# A nanobody on the loop and helix of a rhodanese-like domain

The surface covered here is a glycine-rich loop and the helix that follows it, with a strip of the chain's beginning at the edge. The target is the rhodanese-like domain-containing protein from Devosia sp., and the binder is a nanobody. Every structure and binding outcome below is a computer prediction; none has been measured. Residues are numbered sequentially along each chain shown, not by an antibody scheme.

Target sequence: MTDLMLPLGEFVAHPDRYVLIDVRDESEFSEQHIAGAIHRPLSMLAAETLRIPDDKLPVAVCGKGGGRSAEAAARLRIAGLHGALWLERGTAGWYQARQGI

Starting nanobody: QVQLVESGGGLVQAGGSLRLSCAASGSTSSIGLIGWYRQAPGKERELVAAILTSLGSTYYADSVKGRFTISRDNAKNTVYLQMNSLKPEDTAVYYCAAAGRYSDDTYWGQGTQVTVSS

Predicted complex (target, then binder):
């Protein structure tokens, strides 16, 4: 996890290790999101409003990975959530992997 | 579109210092996070330091805390990485990278080589 990225394969294999935080806008989240993700648009993201269990890591999610989610992960680490990551390929990547079933 | 151009890399003895520069151009108001990654041969790329453009808050990897300082000159749209007390393990290609605040875009520079000899 050298660039704060969580590989999609790791999340798929061990989802219980992570708490997803979808940082996209309300309309994007309402249209499609990964089930169980907490919605916190980037403009409203604050580490103190998150309740992350001690045995889990927060993972920021956007549409394609990088961008907003990379900024979100950095913000969370600066705010003291030192294990914060962002999800490789984002929401689109998650659904593309599921379609391979 | 955002273009990033790094400069300031080179060869330096252990214990020495270098200052890297990253000049940003284009739609620079769309950048939310800008910083430096590095990649040594055979290793994964790692985030070294970053600065949030909105608040100016900074992030540092544990391996560089106390030795490296990131700063920004808003008037020049330029971000700097001051690297002090350099060690051979700091040898890598250093990349400037920027994350869009309104999109999922990430922009990368071409990289600048830093080599620290013992």
């Amino acid at each position: 996890m050298t660039d704060l990225m969580l590989p999609l394969g790791e999340f798929v294999a061990h989802p219980d290790r992570y708490v997803l935080i979808d940082v996209r806008d309300e309309s994007e989240f309402s249209e499609q999101h990964i089930a169980g993700a907490i919605h916190r648009p980037l403009s409203m993201l604050a580490a103190e409003t998150l309740r992350i269990p001690d045995d889990k890591l927060p993972v920021a999610v956007c549409g394609k990975g990088g961008g907003r989610s990379a900024e979100a992960a950095a913000r969370l680490r600066i705010a003291g959530l030192h294990g914060a990551l962002w999800l490789e390929r984002g929401t689109a990547g998650w659904y593309q992997a599921r379609q391979g079933i | 579109q955002v273009q990033l151009v790094e400069s300031g890399g080179g060869l330096v003895q252990a214990g020495g210092s270098l200052r890297l520069s990253c000049a940003a151009s284009g739609s620079t108001s769309s950048i939310g996070l800008i910083g430096w990654y590095r990649q040594a041969p055979g290793k994964e790329r790692e985030l070294v330091a970053a600065i949030l453009t909105s608040l100016g808050s900074t992030y540092y990897a544990d391996s560089v805390k106390g030795r490296f300082t990131i700063s920004r000159d808003n008037a020049k749209n330029t971000v700097y990485l001051q690297m002090n007390s350099l060690k051979p393990e700091d040898t890598a290609v250093y990349y400037c990278a920027a994350a869009g605040r309104y999109s999922d875009d990430t922009y990368w520079g071409q990289g600048t080589q830093v080599t620290v000899s013992s």

On the target, the loop runs from Cys62 to Gly67, and the helix presents Arg68, Ala70, Glu71, Ala74, Arg75, Arg77 and Ile78. The third binding loop (CDR3) of the nanobody covers the glycine-rich loop: its Asp104 forms a salt bridge with target Arg68 and hydrogen-bonds to the backbone of Gly63 and Lys64. Leu33 in CDR1 and Leu52, Ser57 and Tyr59 in CDR2 lie along the helix. Framework residues 37 and 44 to 47 hold the target's Thr2, Asp3 and Leu4.

## Glutamine in place of Tyr102

This mutation is in CDR3 of the binder, between two residues that hold target Arg68. Tyr102 itself makes only a light contact with Arg68. Glutamine keeps some polarity but removes the aromatic ring.

The design is predicted to bind much more weakly, and the template is unchanged. The model settles on no reliable placement, so glutamine's contacts cannot be read. Loss of the ring may matter, but Tyr102's slight contact does not explain so large a drop.

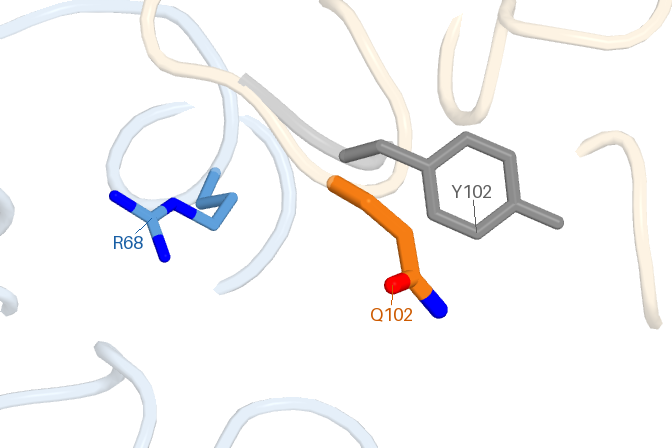
Glutamine (orange) in place of the binder's Tyr102 (gray), with target Arg68 in blue. In every panel, a dashed line is a polar contact in that particular model; some don't hold up in repeat predictions, and the text doesn't count them.

## Valine in place of Thr28, aspartate in place of Gly100, methionine in place of Thr106

Three mutations arrive together. Thr28, in CDR1, has no steady contact with the target. Gly100, in CDR3, lightly touches target Gly67, Arg68 and Glu71. Thr106, at the far end of CDR3, hydrogen-bonds through its side chain to the backbone of Gly67.

This design is expected to be a far stronger binder and becomes the new template. Val28 still touches nothing steadily, and Asp100 stays in light contact with Gly67 and Arg68. Met106 gives up the hydrogen bond and lies against Gly66, while the unchanged Asp104 gains a backbone-to-backbone hydrogen bond with Gly67. An acid near Arg68 is a plausible help on charge grounds, but the three effects cannot be separated here.

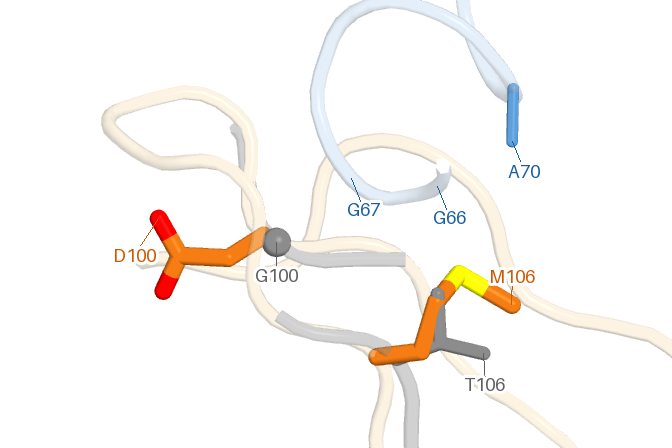
Methionine in place of Thr106 and aspartate in place of Gly100 on the binder, with target Gly66, Gly67 and Ala70.

## Arginine in place of Leu52, phenylalanine in place of Thr58, arginine in place of Ser103

In CDR2, Leu52 rests on target Glu71, Arg75 and Ile78, and Thr58 lightly touches Ile78. In CDR3, Ser103 hydrogen-bonds to Arg68 through its backbone.

Together these mutations are predicted to destabilize the complex severely, so the template stays. No dependable pose emerges from which to read new contacts. Two added positive charges facing a helix rich in arginine are a likely problem, though the share of each mutation is unknown.

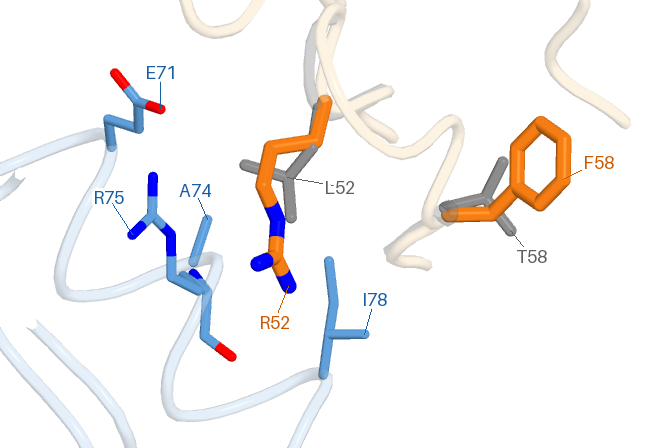
Arginine in place of Leu52 and phenylalanine in place of Thr58, laid onto the earlier design's pose, with target Glu71, Ala74, Arg75 and Ile78.

## Glycine in place of Ser57, isoleucine in place of Thr58, glycine in place of Ala99

Ser57 in CDR2 sits against target Ile78, with Thr58 beside it in lighter contact. Ala99, at the start of CDR3, rests on Gly67.

Predicted binding is weaker, and the template is kept. Gly57 and Gly99 now only graze Ile78 and Gly67, and Ile58 touches Ile78 as lightly as threonine did. Elsewhere, Ser54 gains a hydrogen bond to Glu71, but Ser103 loses its backbone-to-backbone bond with Arg68 and Asp104 loses its packing on Gly63. The two glycines offer less surface to the target, which may account for part of the loss.

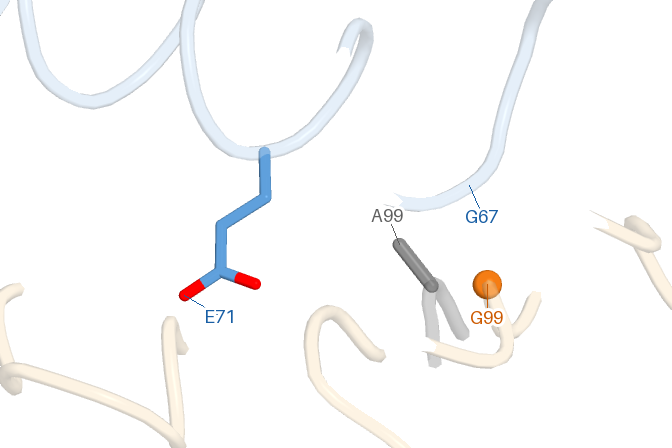
Glycine in place of the binder's Ala99, with target Gly67 and Glu71.

## Glutamine in place of Thr58

Here position 58 changes alone. Threonine makes a light contact with target Ile78, and glutamine is longer but also polar and uncharged.

Predicted binding is essentially unchanged, so the mutation is not carried forward. Gln58 touches Ile78 as lightly as its predecessor, which fits a position near the edge of the contact that tolerates this polar swap.

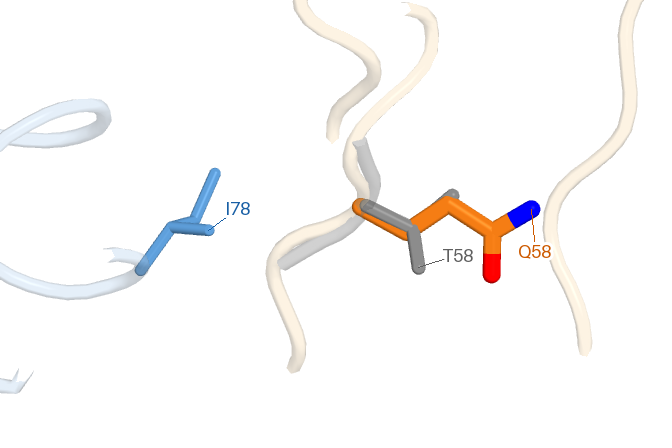
Glutamine in place of the binder's Thr58, with target Ile78.

## Aspartate in place of Gly32, asparagine in place of Ser57, glycine in place of Tyr59

Gly32 in CDR1 brushes target Glu71. Ser57 sits on Ile78, and Tyr59 spreads over Arg77 and Ile78.

The combination is expected to hurt badly, and the template stands. The predicted placement is too uncertain to give contacts. An acid near Glu71 would bring like charges together, and glycine would remove the whole tyrosine ring; either could contribute, and this design does not tell them apart.

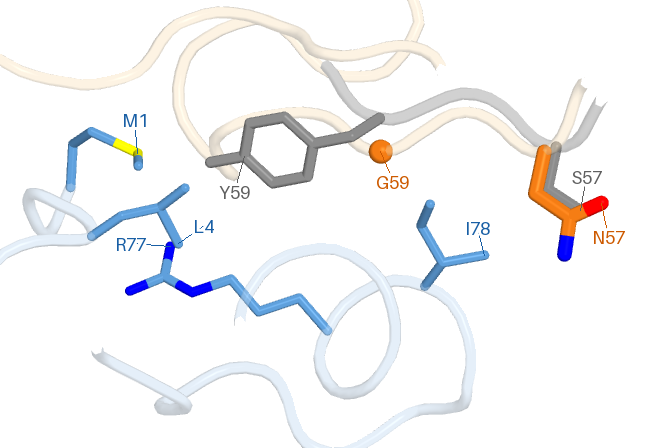
Glycine in place of Tyr59 and asparagine in place of Ser57 on the binder, with target Met1, Leu4, Arg77 and Ile78.

## Aspartate in place of Leu52, histidine in place of Ser57, isoleucine in place of Thr58

All three positions are in CDR2. Leu52 covers target Glu71, Arg75 and Ile78, Ser57 rests on Ile78, and Thr58 touches Ile78 lightly.

This design is predicted to bind far more weakly, leaving the template as it was. Again there is no trustworthy pose. Aspartate puts a charge where a greasy side chain had met Ile78, a probable cost, but the other two changes may share in it.

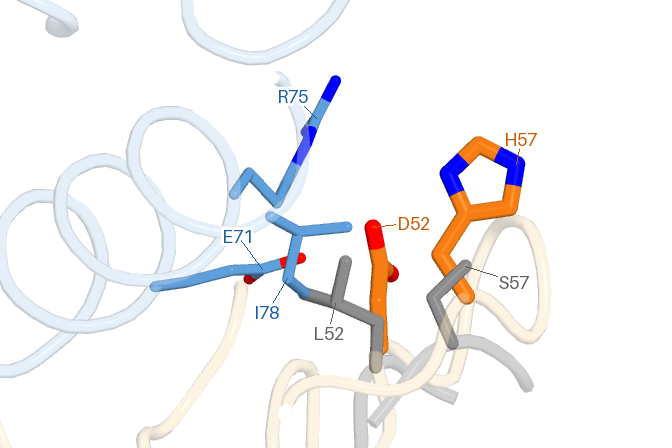
Aspartate in place of Leu52 and histidine in place of Ser57 on the binder, with target Glu71, Arg75 and Ile78.

## Phenylalanine in place of Thr58

Position 58 is again changed alone, from a small polar side chain in light contact with target Ile78 to a large aromatic one.

The design is expected to be a weaker binder, and the template remains. Phe58 touches Ile78 no more firmly than threonine. Around it, Leu52 trades Glu71 for Ala74, Leu33 lets go of Ala74, and Leu55 comes to rest on Arg75. The bulky ring probably disturbs its neighbors without earning a contact of its own.

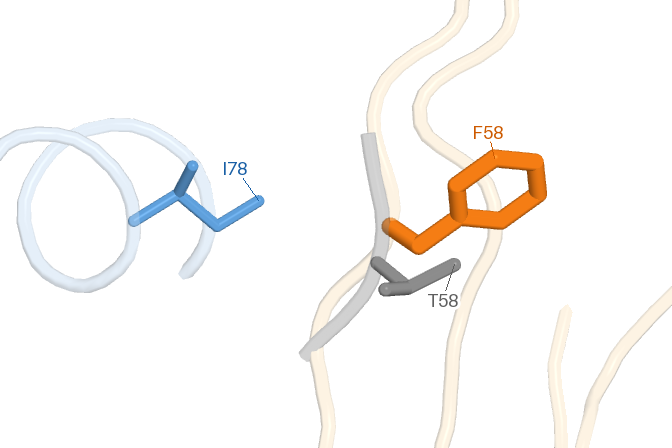
Phenylalanine in place of the binder's Thr58, with target Ile78.

## Leucine in place of Gly32

Gly32 in CDR1 lightly touches target Glu71, next to Leu33, which lies on the helix. Leucine adds a sizeable nonpolar side chain.

It is predicted to destabilize the complex strongly, and the template is retained. No confident placement is found for Leu32. The likely reason is size: there may be little room for a side chain here.

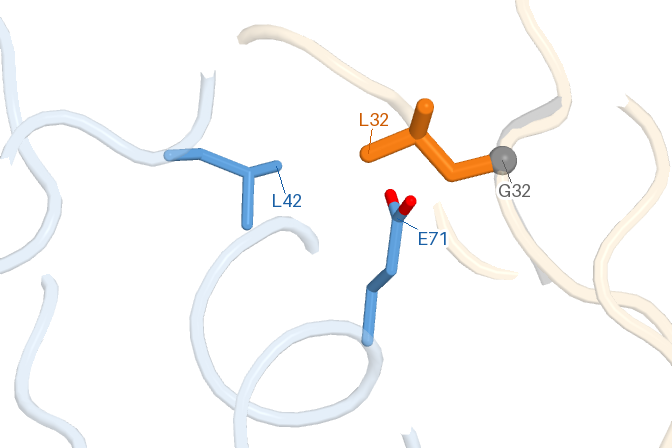
Leucine in place of the binder's Gly32, laid onto the earlier design's pose, with target Leu42 and Glu71.

## Alanine in place of Gly32

Alanine tests the same glycine, with its slight contact to target Glu71, by adding the smallest possible side chain, a single methyl group.

Predicted binding is again much weaker, and the template does not change. The pose is unreliable here too. That even a methyl group costs so much supports the inference that this spot needs glycine itself.

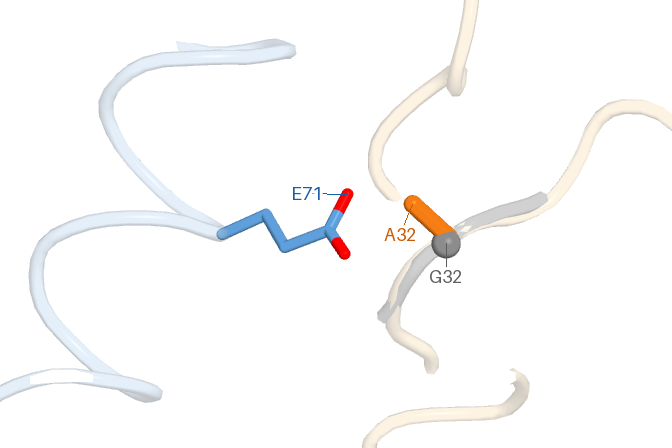
Alanine in place of the binder's Gly32, laid onto the earlier design's pose, with target Glu71.

## Arginine in place of Gly32, tyrosine in place of Ser57, leucine in place of Arg101

Gly32 grazes target Glu71, and Ser57 sits on Ile78. Arg101, in CDR3, lightly touches Leu42, Arg68 and Glu71.

The trio is expected to hurt severely, so the template carries on. New contacts cannot be assigned. Arginine at 32 could in principle attract Glu71, but it also adds bulk where alanine alone was already costly. The other two mutations remain untested by themselves.

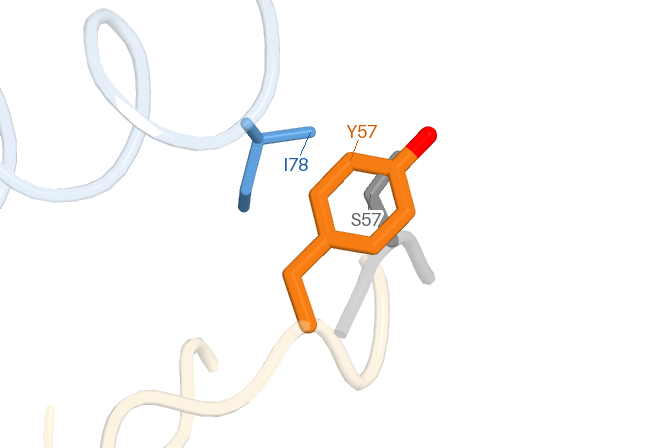
Tyrosine in place of the binder's Ser57, with target Ile78.

## Asparagine in place of Asp104

Asp104 is the busiest residue in CDR3. It packs on target Cys62, Gly63 and Lys64, hydrogen-bonds to the backbone of Gly63 and Lys64, pairs with Gly67 backbone to backbone, and forms a salt bridge with Arg68. Asparagine is nearly the same size but carries no charge.

The design is predicted to bind far more weakly, and the template holds. No firm pose is returned. Because shape hardly changes, loss of the negative charge opposite Arg68 is the likely reason.

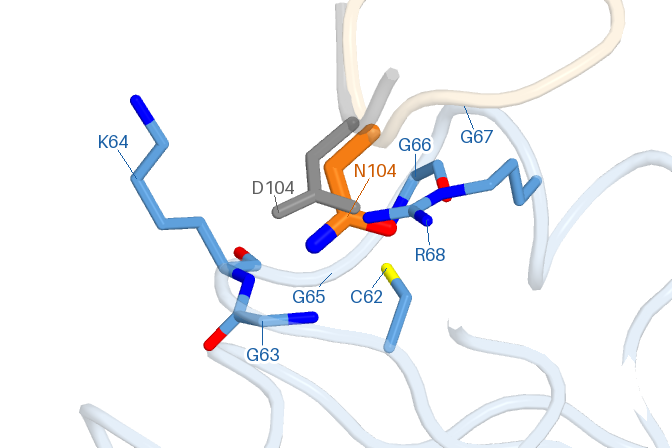
Asparagine in place of the binder's Asp104, laid onto the earlier design's pose, with target residues Cys62 to Arg68.

## Asparagine in place of Arg101

Arg101 reaches target Leu42, Arg68 and Glu71, but only lightly. Asparagine is shorter and neutral.

Predicted binding is much weaker, and the template is not replaced. The placement is too uncertain to read. Asparagine may be too short to make up for the lost arginine, though the light original contacts do not account for the size of the drop.

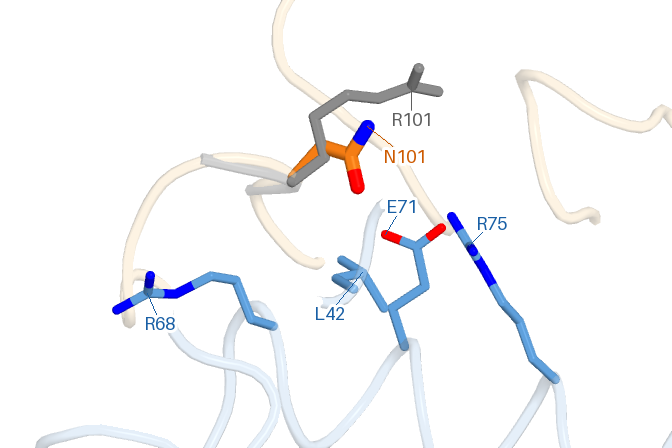
Asparagine in place of the binder's Arg101, with target Leu42, Arg68, Glu71 and Arg75.

## Glycine in place of Arg101

Glycine removes the side chain at 101 altogether, in place of an arginine that lightly touches target Leu42, Arg68 and Glu71.

This design, too, is expected to be a far weaker binder, and the template is kept. Gly101 still lightly touches the same three residues, so the contacts do not explain the loss.

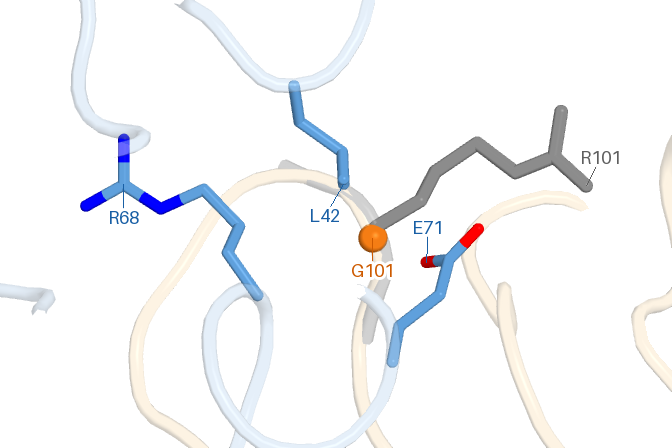
Glycine in place of the binder's Arg101, with target Leu42, Arg68 and Glu71.

## Histidine in place of Arg101

Histidine brings a compact aromatic ring to the same position, where arginine has only light contact with target Leu42, Arg68 and Glu71.

The design is predicted to bind more tightly, a plain gain, and becomes the new template. His101 packs on Leu42 and Glu71 and hydrogen-bonds to Glu71. Firm contacts replace loose ones, which probably explains the improvement.

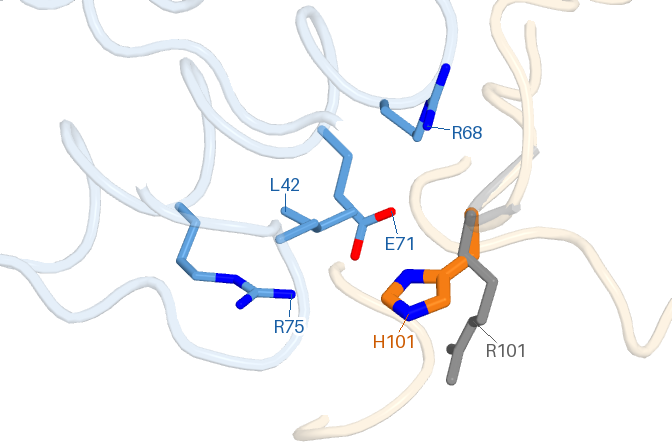
Histidine in place of the binder's Arg101, with target Leu42, Arg68, Glu71 and Arg75.

## Asparagine in place of Asp104, revisited

The Asp104 mutation is repeated on the histidine-bearing template. Asp104 keeps all its earlier contacts, including the salt bridge with target Arg68 and the hydrogen bonds to the loop's backbone.

The complex is again predicted to be strongly destabilized, and the template stays. There is still no dependable pose for Asn104. The repeat strengthens the inference that the negative charge matters, and His101 does not compensate for its loss.

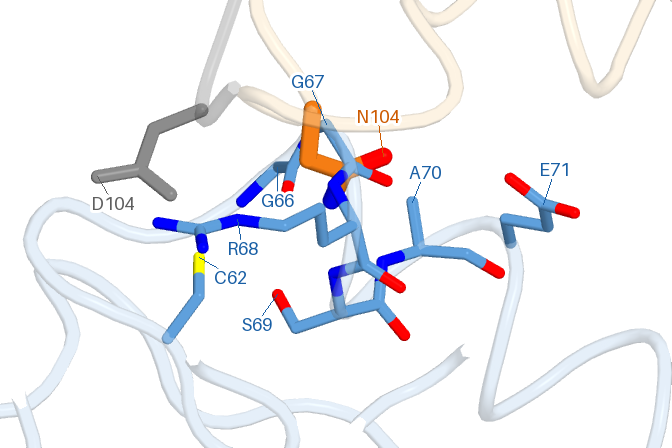
Asparagine in place of the binder's Asp104, laid onto the earlier design's pose, with target Cys62 and the stretch from Gly66 to Glu71.

## Tyrosine in place of Leu52

Leu52 changes alone. In the current template it packs on target Arg75 and Ile78. Tyrosine is larger, aromatic and partly polar.

It is expected to hurt greatly, so leucine remains. Tyr52 has no reliable placement. The larger ring probably does not fit the space that leucine fills.

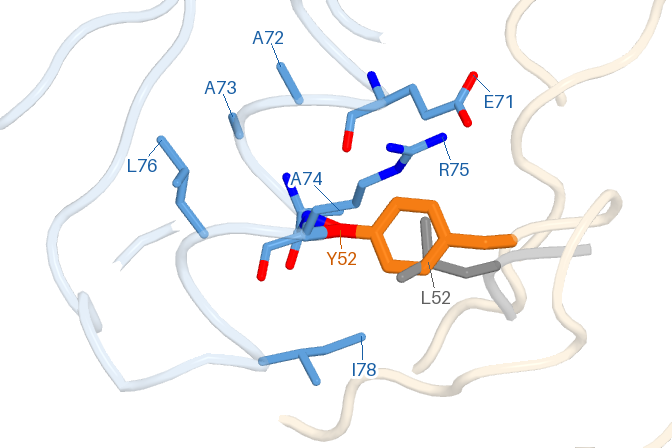
Tyrosine in place of the binder's Leu52, with target residues Glu71 to Ile78 nearby.

## Valine in place of Thr58, isoleucine in place of Asp100, glutamate in place of Asp104

Thr58 lightly touches target Ile78. Asp100 now pairs with Arg68 backbone to backbone, and Asp104 keeps its salt bridge and loop contacts. Glutamate preserves the charge at 104 but is longer.

Predicted binding is far weaker, and the template is unchanged. No contacts can be read with confidence. The extra length at 104 may disturb a close fit, but the isoleucine and valine could be responsible as well.

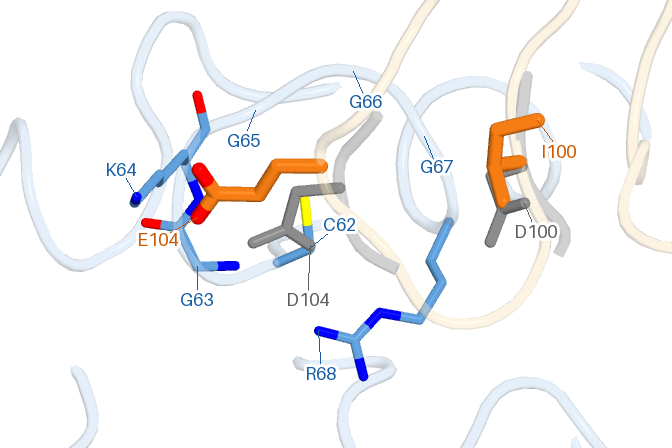
Glutamate in place of Asp104 and isoleucine in place of Asp100, laid onto the earlier design's pose, with target residues Cys62 to Arg68.

## Leucine in place of Asp100

This mutation tests position 100 alone. Asp100 makes a backbone-to-backbone hydrogen bond with target Arg68, and leucine swaps its charged side chain for a nonpolar one.

The design is predicted to bind much more weakly, and aspartate stays. Leu100 only brushes Gly67, Arg68 and Glu71. His101 loses its packing on Leu42 and Glu71, and Leu33 loses Ala74. Removing a negative charge near Arg68 is a likely part of the cost.

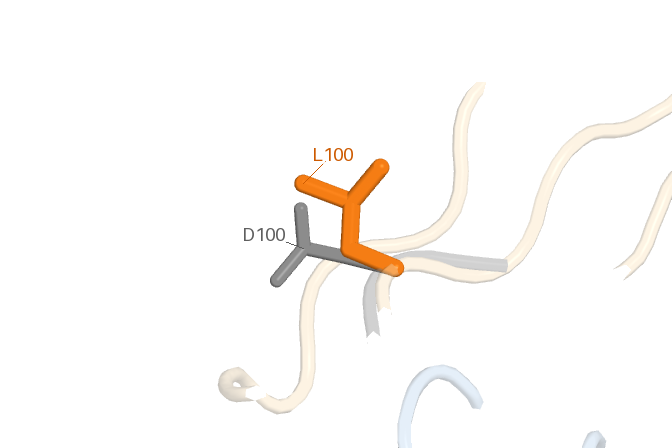
Leucine in place of the binder's Asp100, with no target residue close enough to be drawn.

## The best design

The strongest predicted binder is the template with Val28, Asp100, His101 and Met106. It is expected to bind far more tightly than the starting nanobody, and its modelled interface is confident. Met106 now rests on target Ala70.

Final nanobody: QVQLVESGGGLVQAGGSLRLSCAASGSVSSIGLIGWYRQAPGKERELVAAILTSLGSTYYADSVKGRFTISRDNAKNTVYLQMNSLKPEDTAVYYCAAADHYSDDMYWGQGTQVTVSS

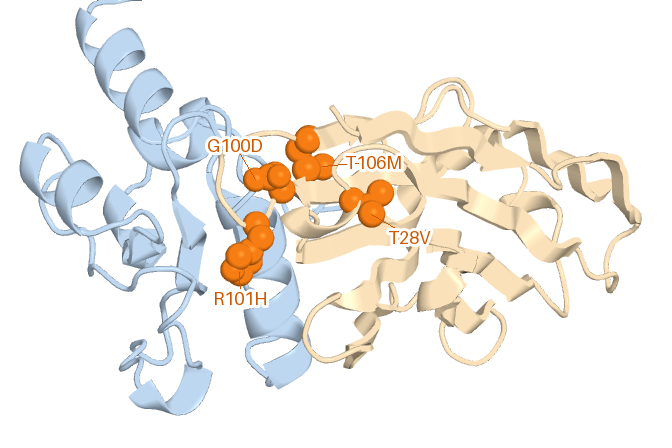
The whole final complex, with the target in pale blue, the binder in pale orange and the side chains that differ from the start as orange spheres.

## What this target wants from a binder

The predictions favor a negative charge at the heart of CDR3. Asp104 meets target Arg68 and the backbone of the glycine-rich loop, and asparagine fails there on both templates. Glutamate was tried only alongside other changes, so its own effect is unresolved.

Beside it, position 101 favors histidine, which packs on Leu42 and Glu71 and hydrogen-bonds to Glu71. Arginine is a weaker second choice, while asparagine and glycine cost much more. At 100, aspartate is favored over leucine. Tyr102 is best kept, although its contacts do not show why.

Along the helix, the predictions favor a leucine at 52 against Arg75 and Ile78. Tyrosine alone fails there, and arginine and aspartate appear only in losing combinations. Gly32 is best left bare, since even alanine is costly. Position 58 accepts glutamine but not phenylalanine, and offers little to gain so far.

Some lessons stay open. Every design that changed Ser57 lost ground, as did the one that changed Tyr59, but always in company, so keeping both is cautious rather than proven advice. The benefit of Val28, Asp100 and Met106 likewise belongs to the set. What to avoid is clearer: bulk at 32, loss of charge at 104, and a large ring at 52 or 58.